# Minibinder design against a tRNA(Ile)-lysidine synthase substrate-binding domain protein

The target was a tRNA(Ile)-lysidine synthase substrate-binding domain-containing protein from Cellulomonadaceae.

Target sequence: MVVDVRVLAGALDAVRRRALRLAAVQAGCPAGSLHRVHVLALDALVVDWHGQGPVDLPGGVAARRACGRLFLGPAGPEHDGRQER

Starting binder sequence: SAEEALMAKGKNQLMMAITMFYIILGEGPPRSEKHAQLVQQLRNALLEAIEAIKVGPAALKRKLKRVNELAELIAIVEEEDEEKAKAEAAQNQ

Structure prediction before any mutation:
Amino acid sequence: MVVDVRVLAGALDAVRRRALRLAAVQAGCPAGSLHRVHVLALDALVVDWHGQGPVDLPGGVAARRACGRLFLGPAGPEHDGRQER
Amino acid sequence: SAEEALMAKGKNQLMMAITMFYIILGEGPPRSEKHAQLVQQLRNALLEAIEAIKVGPAALKRKLKRVNELAELIAIVEEEDEEKAKAEAAQNQ
């Protein structure tokens, strides 16, 4: 799942946060495990960017920002400290 | 101009909010009566924001503030409704 940060940054706050929640669910987060604390952590990658590392989300999903884009998907081996395919 | 930029920003915010509204409608029937009432209020706020385009960018911005407030209330109520559903499921185990 890939999202353009500039589009999100221009949205109303509640609209942006809802879009981020939907993107996380689309990336594999169980909807029932995804709470406001996770959505606000995602939102900081958009509106409070400091070059921070990936955000861990429920269901083995991670989100990271690079090159003006958010990437949401399965947490790779680097998050587990293991090599996986 | 500054006024043209403000109008363009407001229209883009409105477009994204309308998309959000259709996504909410597509998620199925209302989870509670409070949720249904807020979704109806959001629909009305979006219609008012559309009409505010004819008035000007400051009017549109004011209407979009209400849209944002309603969208936030809907998110709060959705979390409340989900927590009630989890509590009921846990009680039945």

All structures and outcomes described here were predicted by a model, and none was measured experimentally.

## 1. Q13→A / E78→K / E83→D

Binder Q13, in helix 1, hydrogen-bonded to the backbone of target G10 and lay against A11 and L12. In helix 3, E78 formed a salt bridge with target R18, and E83 grazed target H35.

The mutant scored far below the parent, the starting design. Alanine kept only the L12 contact, D83 had no stable partner, and K78 put a positive charge beside R18. Turning attraction into repulsion probably outweighed a new contact between binder M16 and target G10, though the lost hydrogen bond may also have mattered.

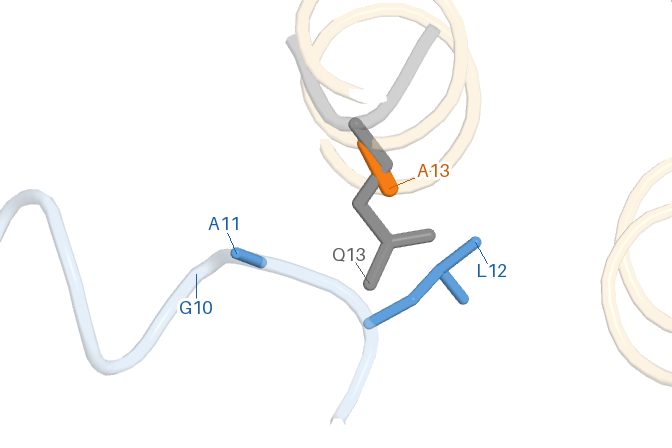
Q13→A beside target G10, A11 and L12, with the old side chain in gray, the new one in orange and target residues in blue. The close-ups each come from a single predicted structure, whose polar contacts are dashed; the description keeps to bonds found in a majority of the models.

## 2. A17→W / M20→E / K86→S

In helix 1, binder A17 lightly touched target L12 and V15, while M20 rested on target V15 and R18. K86, in helix 3, hydrogen-bonded to the backbone of target G32.

Computed binding went down sharply, and the binder could not be placed reliably. Tryptophan may have been too large for position 17, and glutamate may have put a charge where a nonpolar surface was needed.

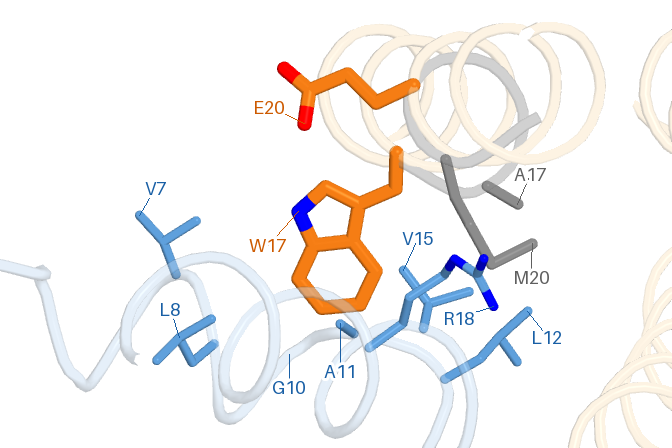
A17→W / M20→E overlaid on the parent's pose, near target A11, L12, V15 and R18.

## 3. A17→R / E72→D

Binder A17 sat at the edge of target L12 and V15, and E72, in helix 3, paired with target R36.

This mutant was expected to be a much weaker binder, with no dependable docking arrangement. A second large residue at position 17 suggested limited room there, but the shorter acid at 72 could have shared the blame.

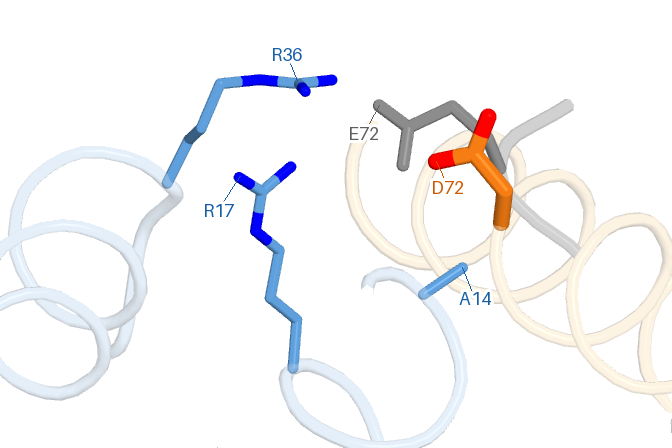
E72→D with target A14, R17 and R36.

## 4. I23→S / I24→F / E79→D

Binder I23 and I24, in helix 1, leaned on target L22 and R18 respectively. E79, in helix 3, brushed target H35 and R36.

The mutant scored level with the parent and was not kept. S23 and D79 made no lasting contact, F24 only skimmed R18, and binder E27 lost its salt bridge to R18. New packing of binder M20 on target A19 and binder F21 on R18 may have compensated.

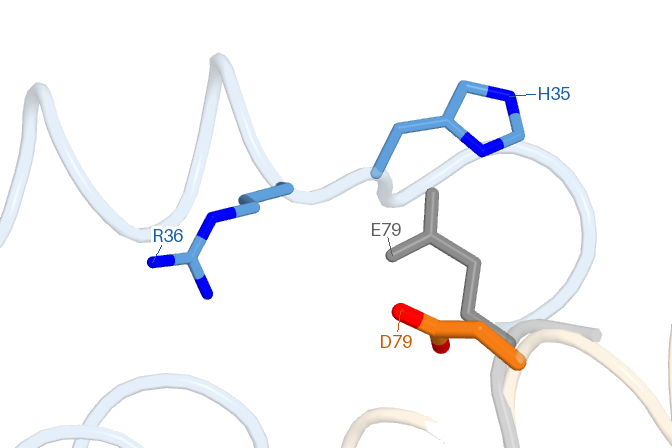
E79→D with target H35 and R36.

## 5. E78→R / E79→R

Both edits reversed a charge in binder helix 3, where E78 paired with target R18 and E79 lay near target H35 and R36.

The pair was predicted to impair binding severely. R78 now faced target R18, and R79 approached target R21. As with lysine at 78, repulsion from this arginine-rich surface was the likely cause.

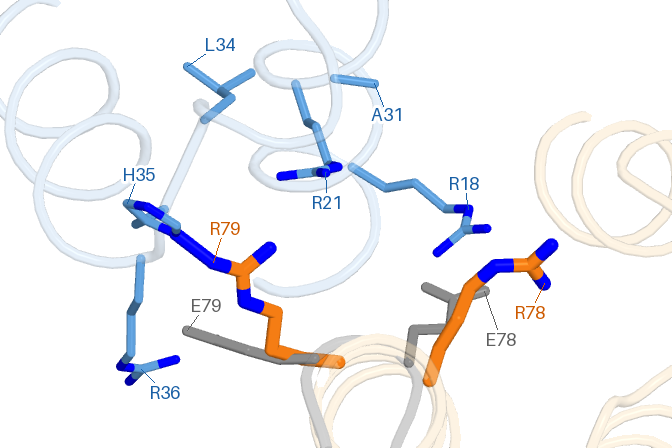
E78→R / E79→R with target R18, R21, H35 and R36.

## 6. M20→F / E83→D

Binder M20 packed against target V15 and R18, whereas E83 made only glancing contact with target H35.

By the score, the mutant was inferior to the parent. F20 kept both partners, D83 had none, and binder Q13 slipped off target A11. These small changes did not clearly explain the drop, although a rigid ring may have fitted less well than flexible methionine.

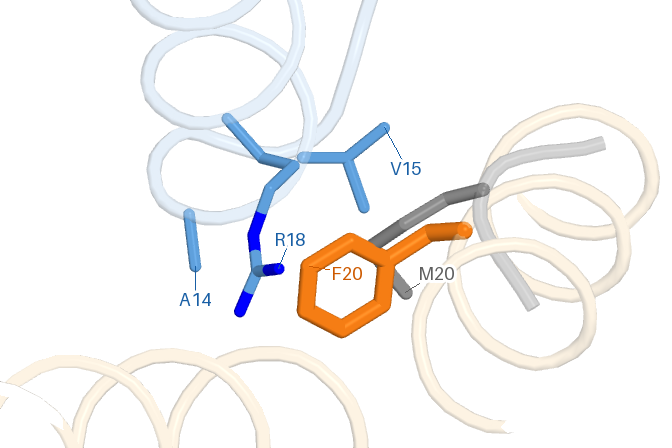
M20→F with target A14, V15 and R18.

## 7. I24→V / N68→E / E78→N

Binder I24 packed on target R18, and E78 formed a salt bridge with it. N68, in helix 3, touched target L12 and hydrogen-bonded to the backbone of target D13 and A14.

Computed binding fell steeply. V24 and N78 hardly reached R18. E68 kept the backbone hydrogen bonds and added packing on A14, but brought a negative charge close to D13. Both that repulsion and the missing salt bridge plausibly contributed.

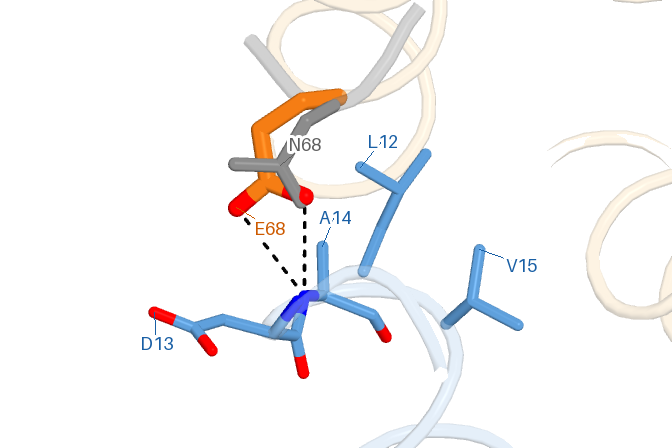
N68→E with target L12, D13, A14 and V15.

## 8. A71→F / E83→H

Both binder positions lay in helix 3 and contributed little, with A71 just reaching target A14 and E83 just reaching target H35.

The mutant scored above the parent and replaced it, so both edits were carried forward. F71 settled on target V15, while binder M20 shifted from V15 to target A19 and L22 and stayed on R18. H83 made no steady contact. Wider nonpolar coverage by the new ring was the likeliest explanation, though neither edit was tested alone.

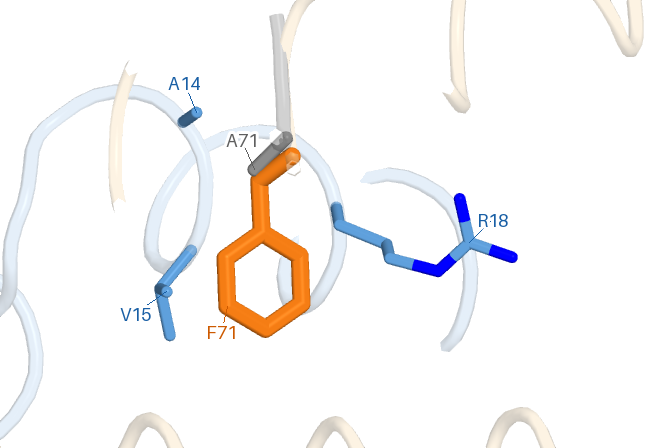
A71→F with target A14, V15 and R18.

## 9. M20→W / L64→M / F71→I

Binder M20 now lay across target R18, A19 and L22. In helix 3, L64 touched target L12 and F71 covered target V15.

The edits were predicted to impair binding greatly, and no reliable complex emerged. Tryptophan may have crowded position 20, consistent with the earlier phenylalanine mutant, while isoleucine may have covered V15 less well than a ring.

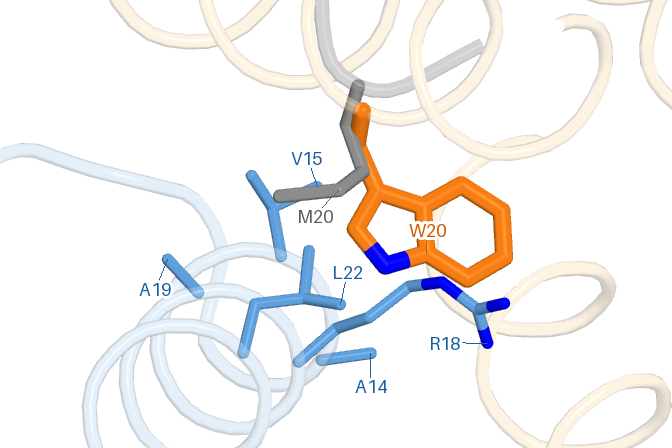
M20→W overlaid on the parent's pose, with target V15, R18, A19 and L22.

## 10. E27→D / L64→K / E82→L

Binder E27, in helix 1, formed a salt bridge with target R18. L64 rested on target L12, and E82, in helix 3, grazed target G32.

Computed binding was essentially unchanged, and the parent stayed. D27 fell short of a salt bridge, L82 found no regular partner, and K64 still packed on L12, presumably through its hydrocarbon stem. The E27 bridge had now been lost twice without a net cost, suggesting that it was secondary.

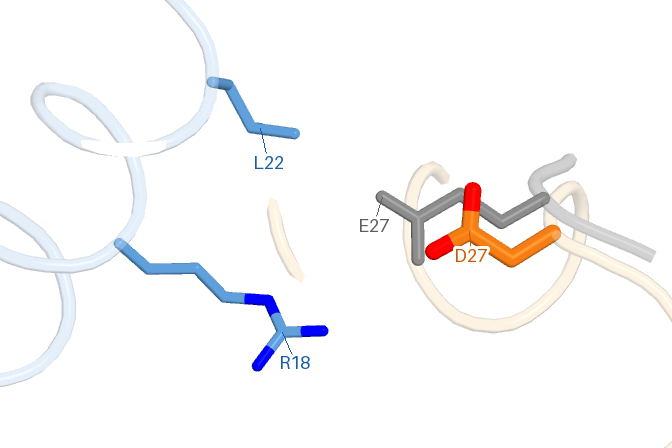
E27→D with target R18 and L22.

## 11. M16→Q / A75→W / I76→T

Binder M16, in helix 1, packed on target A11. A75 and I76, in helix 3, had no consistent contact with the target.

This mutant was expected to be a stronger binder, and it became the parent with all three edits. Q16 kept the A11 contact and added a hydrogen bond to the backbone of target V7. W75 lay against target R17, R36 and V39, while T76 only brushed R36. Binder E78 gained a salt bridge to target R21, and E79 gained one to R36.

A tryptophan ring can cover both a valine and the long side chains of arginines, so it probably filled unused surface. Its share of the gain could not be separated from that of the new polar contacts.

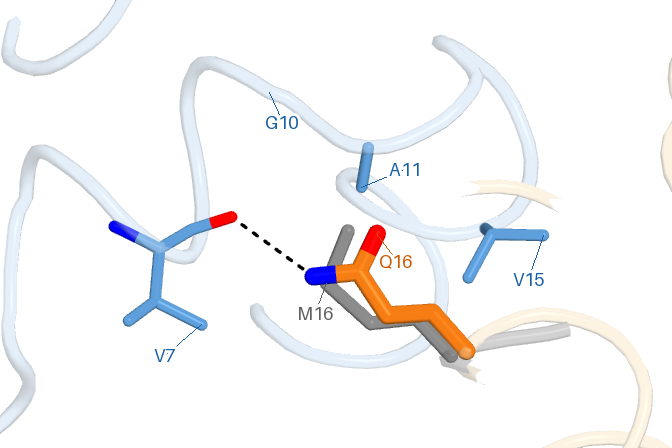
M16→Q with target V7, G10, A11 and V15.

## 12. V67→M / N68→W

Binder V67 and N68, neighbours in helix 3, both touched target L12. N68 also hydrogen-bonded to the backbone of target D13 and A14.

The mutant was far inferior by the score. M67 left the target, and W68 packed on A14 without either hydrogen bond. In helix 1, Q13 lost its hold on target G10 and A11, and Q16 its bond to target V7. The bulky ring may have pushed the binder away from this loop, a loss apparently not offset by binder E82 settling on target G32.

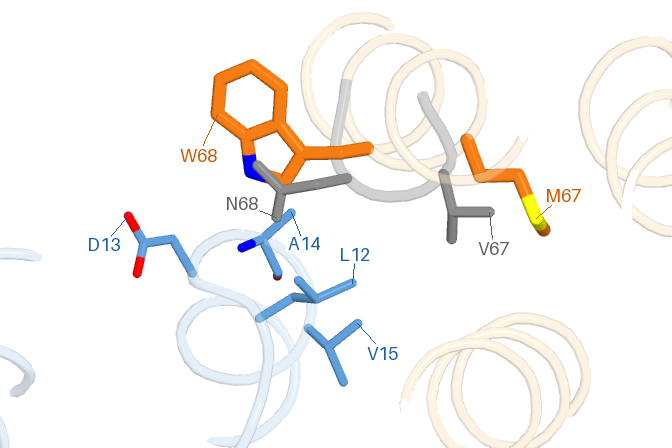
V67→M / N68→W with target L12, D13, A14 and V15.

## 13. Q16→K / L64→E

Binder Q16 hydrogen-bonded to the backbone of target V7 and touched A11, while L64 packed on target L12.

The mutant scored about the same as the parent, which was retained. K16 and E64 both preserved their predecessors' contacts. Binder W75 gained target R21, and Q13 lost its bond to target G10. Position 64 had now accepted either charge, suggesting that a side chain able to reach L12 was enough.

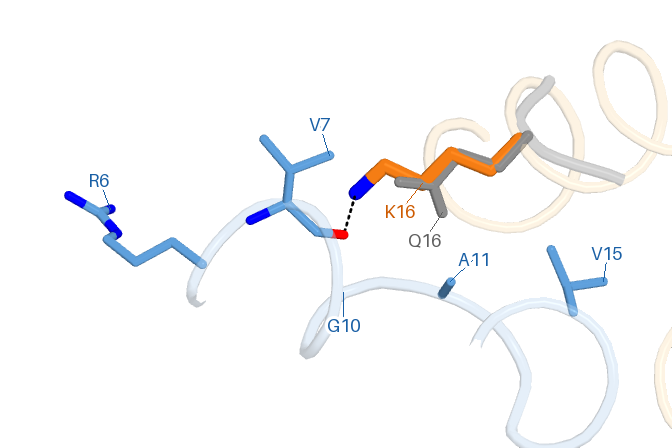
Q16→K with target V7, G10 and A11.

## 14. N68→Y / E72→A / W75→I

Binder N68 held the backbone of target D13 and A14 and touched L12. In this parent, E72 packed on A14 and bridged target R17 and R36, while W75 covered both arginines and target V39.

Computed binding dropped heavily, and the binder's position became uncertain. The edits removed an amide, an acid and a large ring together, probably stripping helix 3 of several anchors at once.

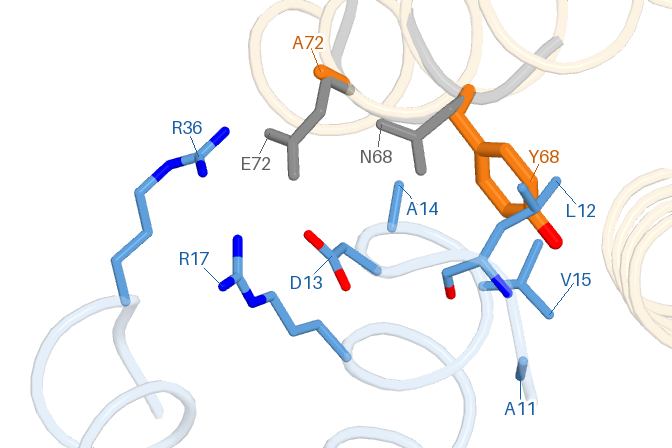
N68→Y / E72→A overlaid on the parent's pose, with target L12, D13, A14, R17 and R36.

## 15. E72→D / E78→M

Binder E72 touched target A14 and paired with R17 and R36. E78 paired with target R18 and R21.

These edits were predicted to impair binding. D72 kept only the R36 bridge, M78 packed on R18 without any charge pairing, and binder I24 lost contact with R18. Each glutamate had served two arginines, which probably required both its charge and its reach.

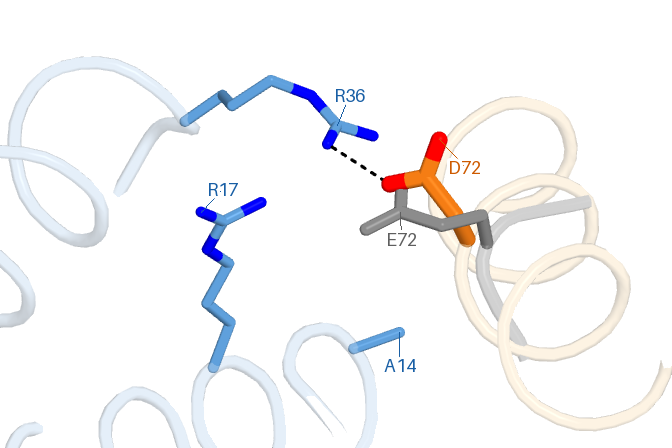
E72→D with target A14, R17 and R36.

## 16. Q13→T / F71→Y

Binder Q13 hydrogen-bonded to the backbone of target G10 and touched A11 and L12. F71 lay on target V15.

The mutant was neither superior nor inferior by the score, and it was not adopted. T13 kept the hydrogen bond and L12 but lost A11, while Y71 kept V15 and added target R18. Both edits conserved the main chemistry, a polar group at 13 and a ring at 71, which likely explained the tie.

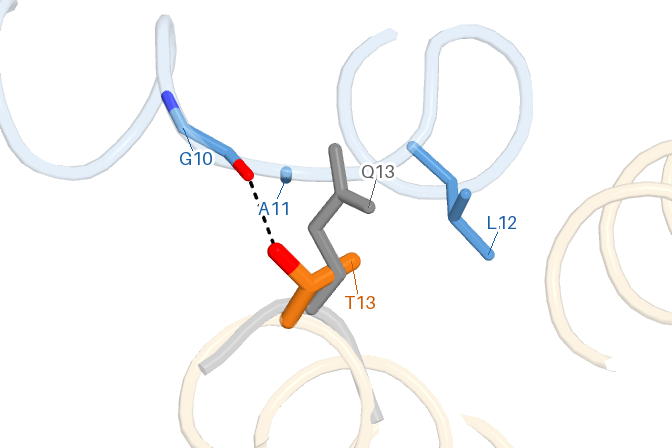
Q13→T with target G10, A11 and L12.

## Final design

The best design was mutant 11, carrying M16→Q / A71→F / A75→W / I76→T / E83→H. It scored far above the starting binder, and its interface was predicted with confidence.

Final binder sequence: SAEEALMAKGKNQLMQAITMFYIILGEGPPRSEKHAQLVQQLRNALLEAIEAIKVGPAALKRKLKRVNELFELIWTVEEEDEHKAKAEAAQNQ

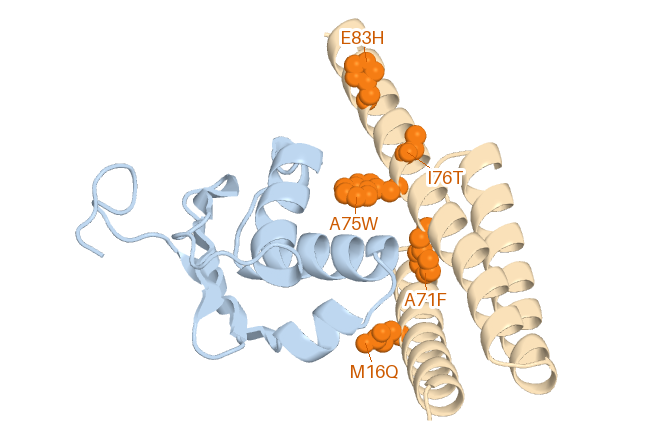
The final complex, with the target in pale blue, the binder in pale orange and side chains that differ from the start as orange spheres.

## What the predictions favored

The predictions favored glutamates facing the target's arginines, chiefly binder E72 against R17 and R36 and binder E78 against R18 and R21, with E79 adding a bridge to R36. Every mutant that replaced E72 or E78 scored lower, whether with a shorter acid, a neutral residue or a positive one. Because edits always came in groups, all such preferences remained inferences.

Nonpolar coverage came from an aromatic ring at binder 71 on target V15, tryptophan at 75 on target R17, R36 and V39, and methionine at 20 on target R18, A19 and L22. Around the target's A11–L12 loop, the favored arrangement used backbone hydrogen bonds: binder N68 to D13 and A14, glutamine or threonine at 13 to G10, and glutamine or lysine at 16 to V7. Binder positions 23, 24, 27 and 64 appeared more forgiving.

The predictions argued against positive charge at binder 78 and 79, large side chains at 17, and rings or an acid at either 20 or 68.